Biochemist: A phenylalanine on a helix marks the site where this nanobody meets its target, a putative toxin-antitoxin system antitoxin component of the TIGR02293 family.

The target is: MSMATIARKTVAQFVPSSSIAKAARIQPGRSLGLKRMELPTLLKVITSGLRWSAVESFLQESGFTQLQLAQYLGIPVRTLARRKEAGGLDENESERLLRLSEIYDAALDLFAGDKADAREWLLSPVRGLNNSRPIDYARTDYGAREVRNLIGRLEHGVFS

The starting nanobody is: QVQLVESGGGLVQPGGSLRLSCAASGFTSPPSLVNWYRQVPGQGLEWVTSIKDDGTTRYADSVKGRFTVSRDNPKSTVSLQMNSLKPEDTGVYYCMALTFDGVWEYHWGQGTQVTVSS

Folding the sequences together gives this model.
Amino acid sequence: MSMATIARKTVAQFVPSSSIAKAARIQPGRSLGLKRMELPTLLKVITSGLRWSAVESFLQESGFTQLQLAQYLGIPVRTLARRKEAGGLDENESERLLRLSEIYDAALDLFAGDKADAREWLLSPVRGLNNSRPIDYARTDYGAREVRNLIGRLEHGVFS
Amino acid sequence: QVQLVESGGGLVQPGGSLRLSCAASGFTSPPSLVNWYRQVPGQGLEWVTSIKDDGTTRYADSVKGRFTVSRDNPKSTVSLQMNSLKPEDTGVYYCMALTFDGVWEYHWGQGTQVTVSS
């Protein structure tokens, strides 16, 4: 496609500056029990560390055990227990939990709200992920992106 | 071997009805989830409806109230009853089954053509 063709299409798209404010508000993973917020606020929440109440909400909503969460976060379960006494997670743990919560939400939507199926899908091998568990892929940003892409293909019918 | 075969497509006038079937063979247990998609020529797939192993259903807004998905486990089939059909319902309809036998897998049918035209 030529640059002239692209330019004509771009000009036709210069209409809605009014939608910028809507793009600034996001819903963190619903299982965390957090409200919709603007991106700068979410970044402050993550850098300050998710409070333990968000961890409790995630465990209650998803049905993951503390051992399973600790394994995902890459910390001993006794360290996760100390995070409870400290009132929350550190920044890196918080970013990882946010990532897992978003993937859990996507899996939950795929399974029409069935919490047990969503959890078991995350914890079991998946052929589309080279027979790996989605929760293991999700430990890195690249792997988590692959999991979200797979769920999107399954939910919206794009052949992979 | 696991296979899904769609059937029941055809030519029908606007306002008419069709019943599609997705027949499964080679499965050791009912699929956890079966989705129906449709593809309009020259466009990507559009999700139409889902049915879970417990009977829970979901529908796209464009078909809600007109389409009904159901399972017949003894016959290993999932059916899609399509009523009040419109020209915009024209397309190739595919079923997809999500199964678990130690590993999660998804299986696609080959599709069946639905044409709604005067």
């Amino acid at each position: 496609m030529s640059m002239a063709t692209i330019a004509r299409k771009t000009v036709a798209q210069f209409v809605p500056s009014s939608s910028i404010a809507k793009a600034a508000r996001i819903q963190p993973g619903r299982s965390l029990g957090l409200k919709r917020m603007e991106l700068p606020t979410l970044l402050k929440v993550i850098t300050s560390g998710l409070r333990w109440s968000a961890v409790e909400s995630f465990l209650q909503e998803s049905g993951f055990t503390q051992l399973q969460l600790a394994q995902y976060l890459g910390i001993p379960v006794r360290t996760l227990a100390r995070r409870k006494e400290a009132g929350g997670l550190d920044e890196n743990e918080s970013e990882r939990l946010l990532r897992l919560s978003e993937i859990y939400d996507a899996a939950l939507d795929l399974f029409a709200g069935d919490k047990a199926d969503a959890r078991e899908w995350l914890l079991s091998p998946v052929r589309g992920l080279n027979n790996s568990r989605p929760i293991d892929y999700a430990r890195t940003d690249y792997g988590a992106r692959e999991v979200r892409n797979l769920i999107g293909r399954l939910e919206h019918g794009v052949f992979s | 071997q696991v296979q899904l075969v769609e059937s029941g497509g055809g030519l029908v006038q606007p306002g008419g009805s069709l019943r599609l079937s997705c027949a499964a063979s080679g499965f050791t247990s009912p699929p956890s989830l079966v989705n129906w998609y449709r593809q309009v020529p020259g466009q990507g797939l559009e999700w139409v409806t889902s049915i879970k192993d417990d009977g829970t259903t979901r529908y796209a807004d464009s078909v809600k109230g007109r389409f009904t998905v159901s399972r017949d486990n003894p016959k290993s089939t999932v059916s899609l009853q399509m009523n009040s059909l419109k020209p915009e319902d024209t397309g190739v309809y595919y079923c997809m089954a999500l199964t678990f036998d130690g590993v999660w897998e998804y299986h696609w049918g080959q599709g069946t053509q639905v044409t709604v035209s005067s």

Structural biologist: Every structure and every effect on binding here comes from computation, not experiment. Numbering runs sequentially along each chain, without an antibody scheme. Each mutant is compared with the working design, the best nanobody so far.

Biochemist: Does L to R at position 33 disrupt association with the target?

Structural biologist: No, predicted association is greatly promoted, and this becomes the working design. In CDR1, leucine rested against target L110. Arginine lies against target F111, hydrogen-bonds to its backbone and forms salt bridges with D114 and D117. The pose shifts too, but matching that acidic pair probably drives the gain.

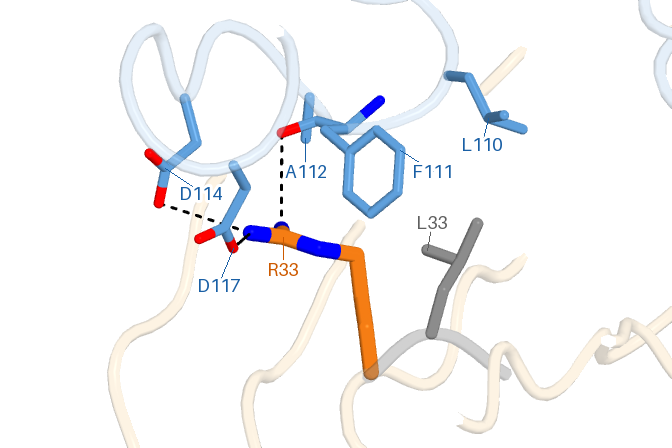
L to R at position 33, with the old side chain gray, the new one orange and target L110, F111, A112, D114 and D117 blue. Throughout, dashed lines are the polar contacts of just the one model drawn; the text goes by what most predictions agree on, which may be fewer bonds.

Biochemist: Tell me whether K to A at position 52, with L to F at position 98, gains or loses affinity.

Structural biologist: It loses a great deal of predicted affinity. Alanine in CDR2 gives up lysine's salt bridges to target D114 and D117, while phenylalanine in CDR3 touches target L110 and F111, as leucine did. Lost charge or added bulk could be responsible.

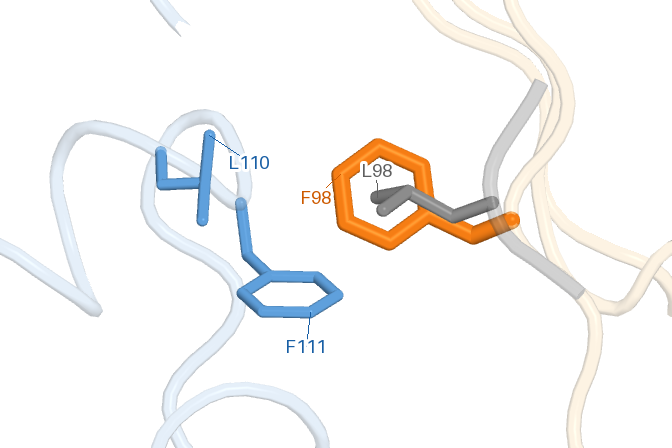
L to F at position 98, beside target L110 and F111.

Biochemist: How would V to I at position 103, with W to F at position 104, change engagement?

Structural biologist: It sharply weakens modelled engagement. Isoleucine keeps valine's contacts with target P125, V126 and R127, adding N131. Phenylalanine preserves the backbone hydrogen bonds to that loop but loses tryptophan's contact with target F111, and the pose moves. The smaller ring may fit less well, though either substitution could contribute.

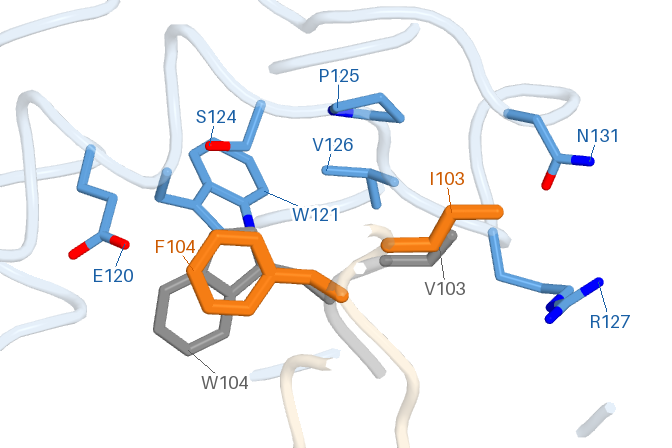
V to I at position 103 and W to F at position 104, near target W121, P125, V126 and R127.

Biochemist: Does L to F at position 98 alone disrupt association?

Structural biologist: Yes, severely in the prediction, even with binder K52 intact. The ring still meets target L110 and F111, but the pose shifts and binder R33 loses its backbone hydrogen bond to F111. I infer that the ring's shape suits this spot poorly.

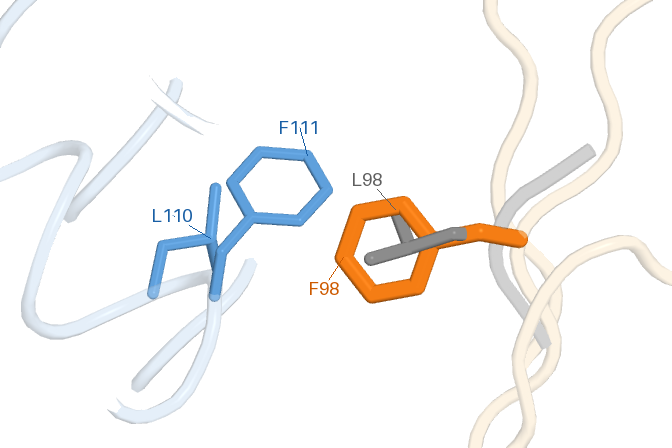
L to F at position 98, with target L110 and F111.

Biochemist: Does F to H at position 100 gain or lose affinity?

Structural biologist: Predicted affinity falls steeply. This CDR3 residue trades contact with target S124 for E120 as the binder repositions. Histidine is more polar, but that exchange hardly explains so large a loss.

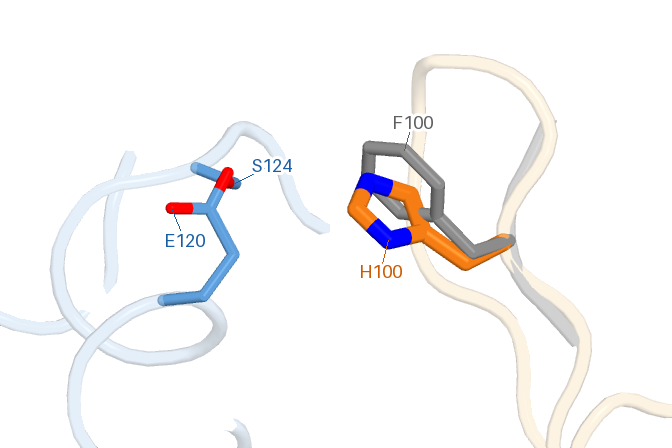
F to H at position 100, near target E120 and S124, with the old binder laid onto the new pose.

Biochemist: How would V to E at position 103, with E to V at position 105, change engagement?

Structural biologist: Computed engagement is far weaker, and no reliable binding arrangement emerges. Binder V103 lay along target P125, V126 and R127, and binder E105 formed a salt bridge with R127. Swapping the nonpolar and acidic groups plausibly spoils both matches.

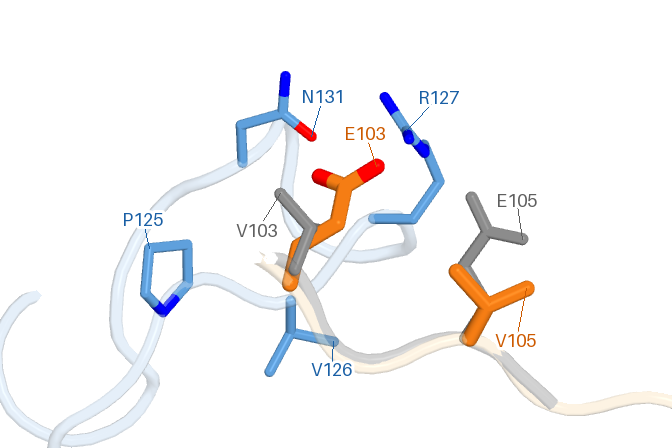
V to E at position 103 and E to V at position 105, laid onto the earlier pose beside target P125, V126 and R127.

Biochemist: Does N to L at position 35, with R to V at position 58, disrupt association?

Structural biologist: Yes, predicted association is badly disrupted, and the mutant cannot be placed with confidence. Binder N35 hydrogen-bonded to the target backbone at L110, and binder R58 at A112 and G113. Neither new side chain can do that, which may explain the loss.

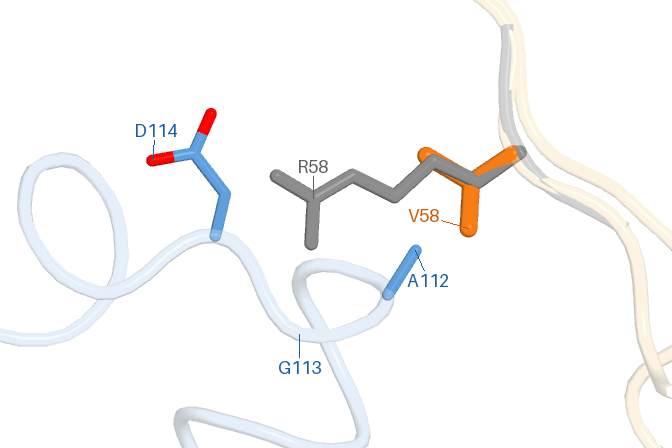
R to V at position 58, laid onto the earlier pose beside target A112, G113 and D114.

Biochemist: Tell me whether S to H at position 32, with L to I at position 98, gains or loses affinity.

Structural biologist: It gains predicted affinity, and both substitutions join the working design. Serine had no stable partner, whereas histidine touches and hydrogen-bonds to target D117. Isoleucine retains leucine's contacts with target L110 and F111. The new bond is an appealing explanation, but neither substitution is isolated.

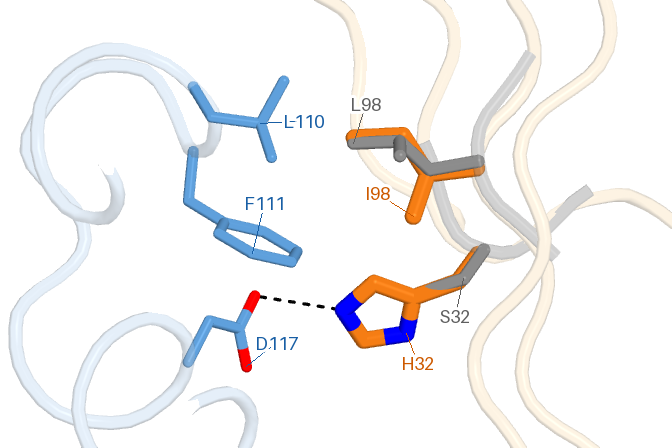
S to H at position 32 and L to I at position 98, with target L110, F111 and D117.

Biochemist: How would E to Q at position 105, with Y to V at position 106, change engagement?

Structural biologist: It leaves modelled engagement about unchanged, so neither is kept. Glutamine replaces the salt bridge to target R127 with a hydrogen bond. Valine keeps target L154 but loses L110 and W121. New contacts from binder W108 to target L154 and E155 may compensate.

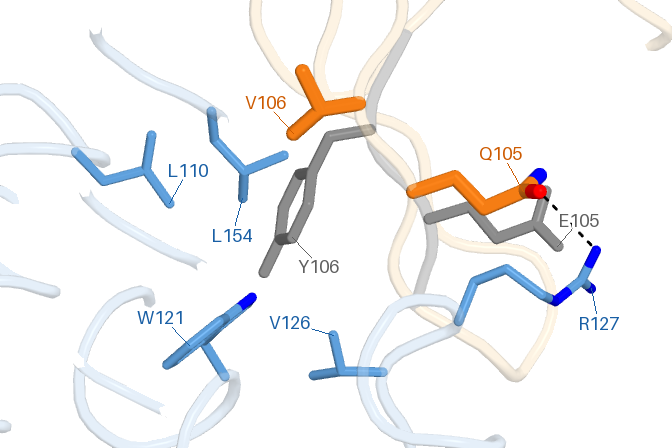
E to Q at position 105 and Y to V at position 106, with target L110, W121, R127 and L154.

Biochemist: Does S to I at position 29, with R to L at position 33, disrupt association?

Structural biologist: Yes, predicted association is disrupted. Position 29 makes no lasting contact either way. Leucine still touches target F111 but cannot form salt bridges with D114 and D117, the likelier cause.

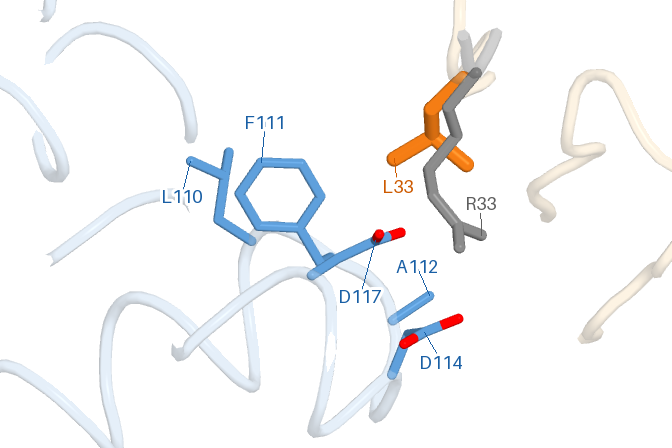
R to L at position 33, near target F111, D114 and D117.

Biochemist: Does R to I at position 33 alone gain or lose affinity?

Structural biologist: It loses predicted affinity. Isoleucine also keeps target F111 while forfeiting the salt bridges, suggesting that nonpolar contact cannot replace the charge.

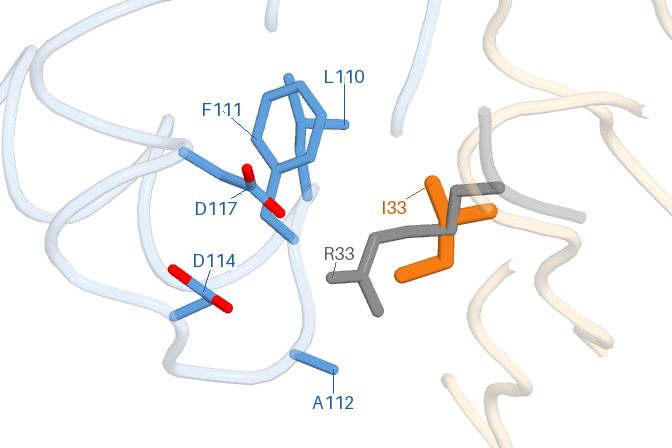
R to I at position 33, near target F111, D114 and D117.

Biochemist: How would R to N at position 33 change engagement?

Structural biologist: It weakens computed engagement. Short, neutral asparagine only grazes target F111 and D117, so polarity without arginine's reach and charge seems insufficient.

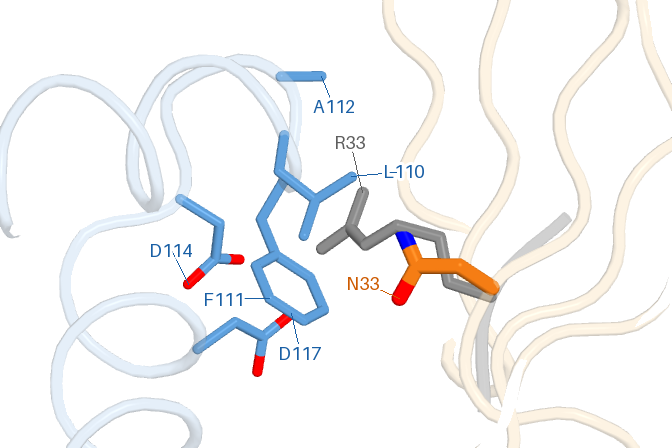
R to N at position 33, near target F111, D114 and D117.

Biochemist: Does F to T at position 100, with W to F at position 104, disrupt association?

Structural biologist: Yes, a large disruption is predicted. Threonine loses the contact with target S124. Phenylalanine at 104 keeps tryptophan's partners and adds target E120, but the pose shifts, and binder N35, I98 and Y106 all lose target L110. That rearrangement may matter, though I cannot assign it to either substitution.

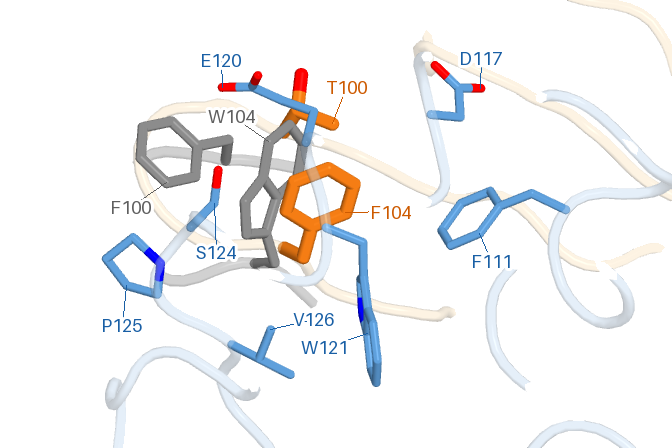
F to T at position 100 and W to F at position 104, with target F111, E120, W121 and S124.

Biochemist: Tell me whether I to M at position 98 gains or loses affinity.

Structural biologist: Predicted affinity drops sharply. Methionine still touches target L110 and F111, but binder N35 and Y106 lose their hold on L110. As with phenylalanine, hydrophobicity seems insufficient; a compact, branched shape probably fits better.

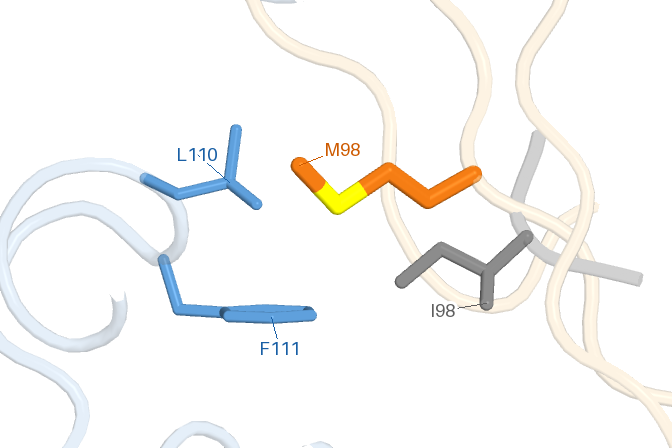
I to M at position 98, beside target L110 and F111.

Biochemist: How would G to H at position 102, with E to K at position 105, change engagement?

Structural biologist: It weakens modelled engagement. Position 102 only brushes target P125 before and after. Lysine puts a positive charge beside target R127, where glutamate made a salt bridge, so repulsion is the likely cost.

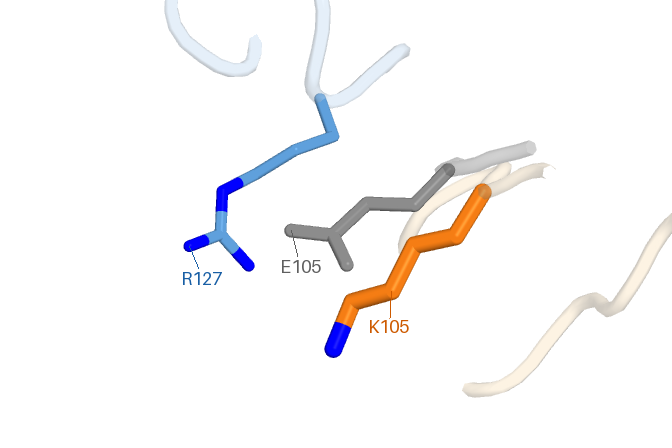
E to K at position 105, beside target R127.

Biochemist: Does S to V at position 29, with Y to M at position 106, disrupt association?

Structural biologist: No, predicted association is promoted, and both enter the working design. Methionine gives up tyrosine's hydrogen bond to target W121, but still lies against L110, W121 and L154 and also reaches L150. Its flexible chain may suit this nonpolar patch. Valine, like serine, has no steady partner, though an indirect contribution is possible.

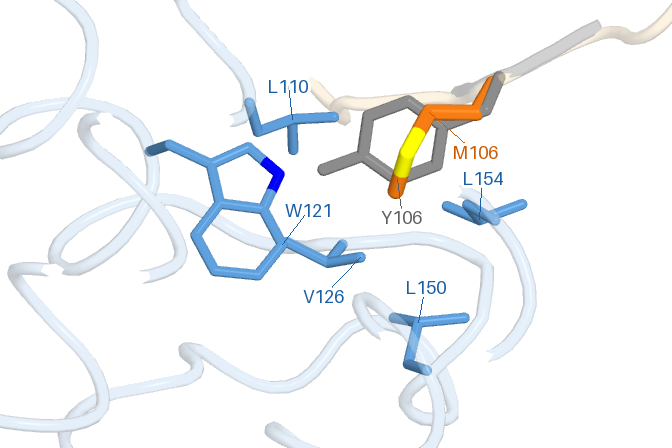
Y to M at position 106, among target L110, W121, L150 and L154.

Biochemist: Does R to H at position 58 gain or lose affinity?

Structural biologist: Neither; predicted affinity is about the same, and arginine stays. Both side chains rest on target A112, a contact that apparently needs no positive charge.

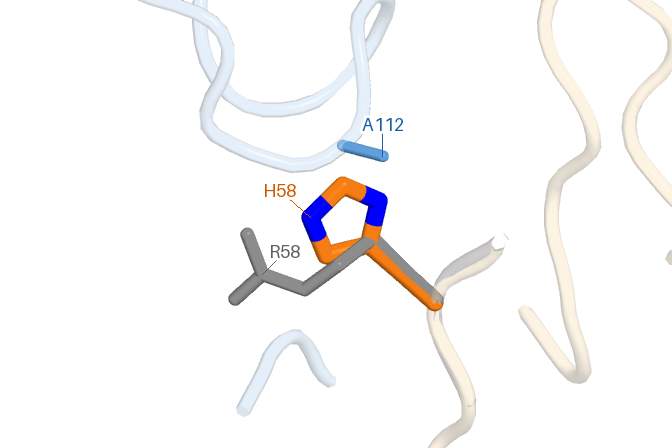
R to H at position 58, beside target A112, with the old binder laid onto the new pose.

Biochemist: Which design is best overall?

Structural biologist: The one carrying V29, H32, R33, I98 and M106. Its interface is confidently modelled, and its predicted binding is far better than at the start.

Its sequence is: QVQLVESGGGLVQPGGSLRLSCAASGFTVPPHRVNWYRQVPGQGLEWVTSIKDDGTTRYADSVKGRFTVSRDNPKSTVSLQMNSLKPEDTGVYYCMAITFDGVWEMHWGQGTQVTVSS

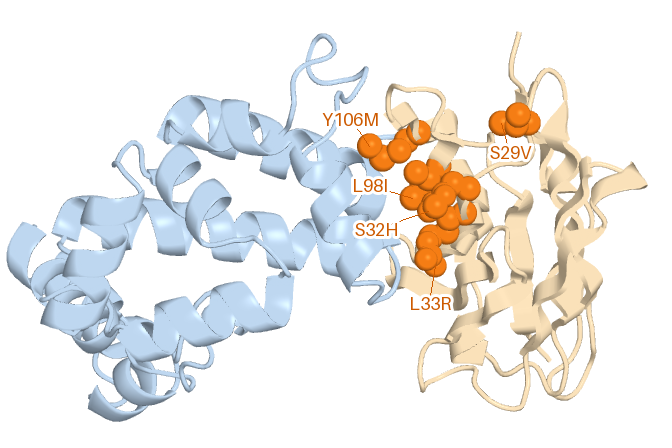
The whole final complex, with the target pale blue, the binder pale orange and side chains that differ from the start as orange spheres.

Biochemist: What does this target want from a binder?

Structural biologist: The predictions favor long, positive side chains facing target D114 and D117, most clearly binder R33, with K52 and a hydrogen-bonding H32 alongside. Against target L110 and F111, they favor leucine or isoleucine at binder position 98, with N35 bonding to the target backbone.

In CDR3, they favor keeping F100, although its contacts do not show why, and V103 and W104 along the target loop from P125 to R127. Binder position 105 appears to suit an acidic or neutral polar group, and 106 a flexible nonpolar one, though the evidence for 103 through 106 comes from paired substitutions.

They argue against leucine, isoleucine or asparagine at binder position 33, phenylalanine or methionine at 98, and histidine at 100. More tentatively, they disfavor a smaller ring at 104 and a positive charge facing target R127.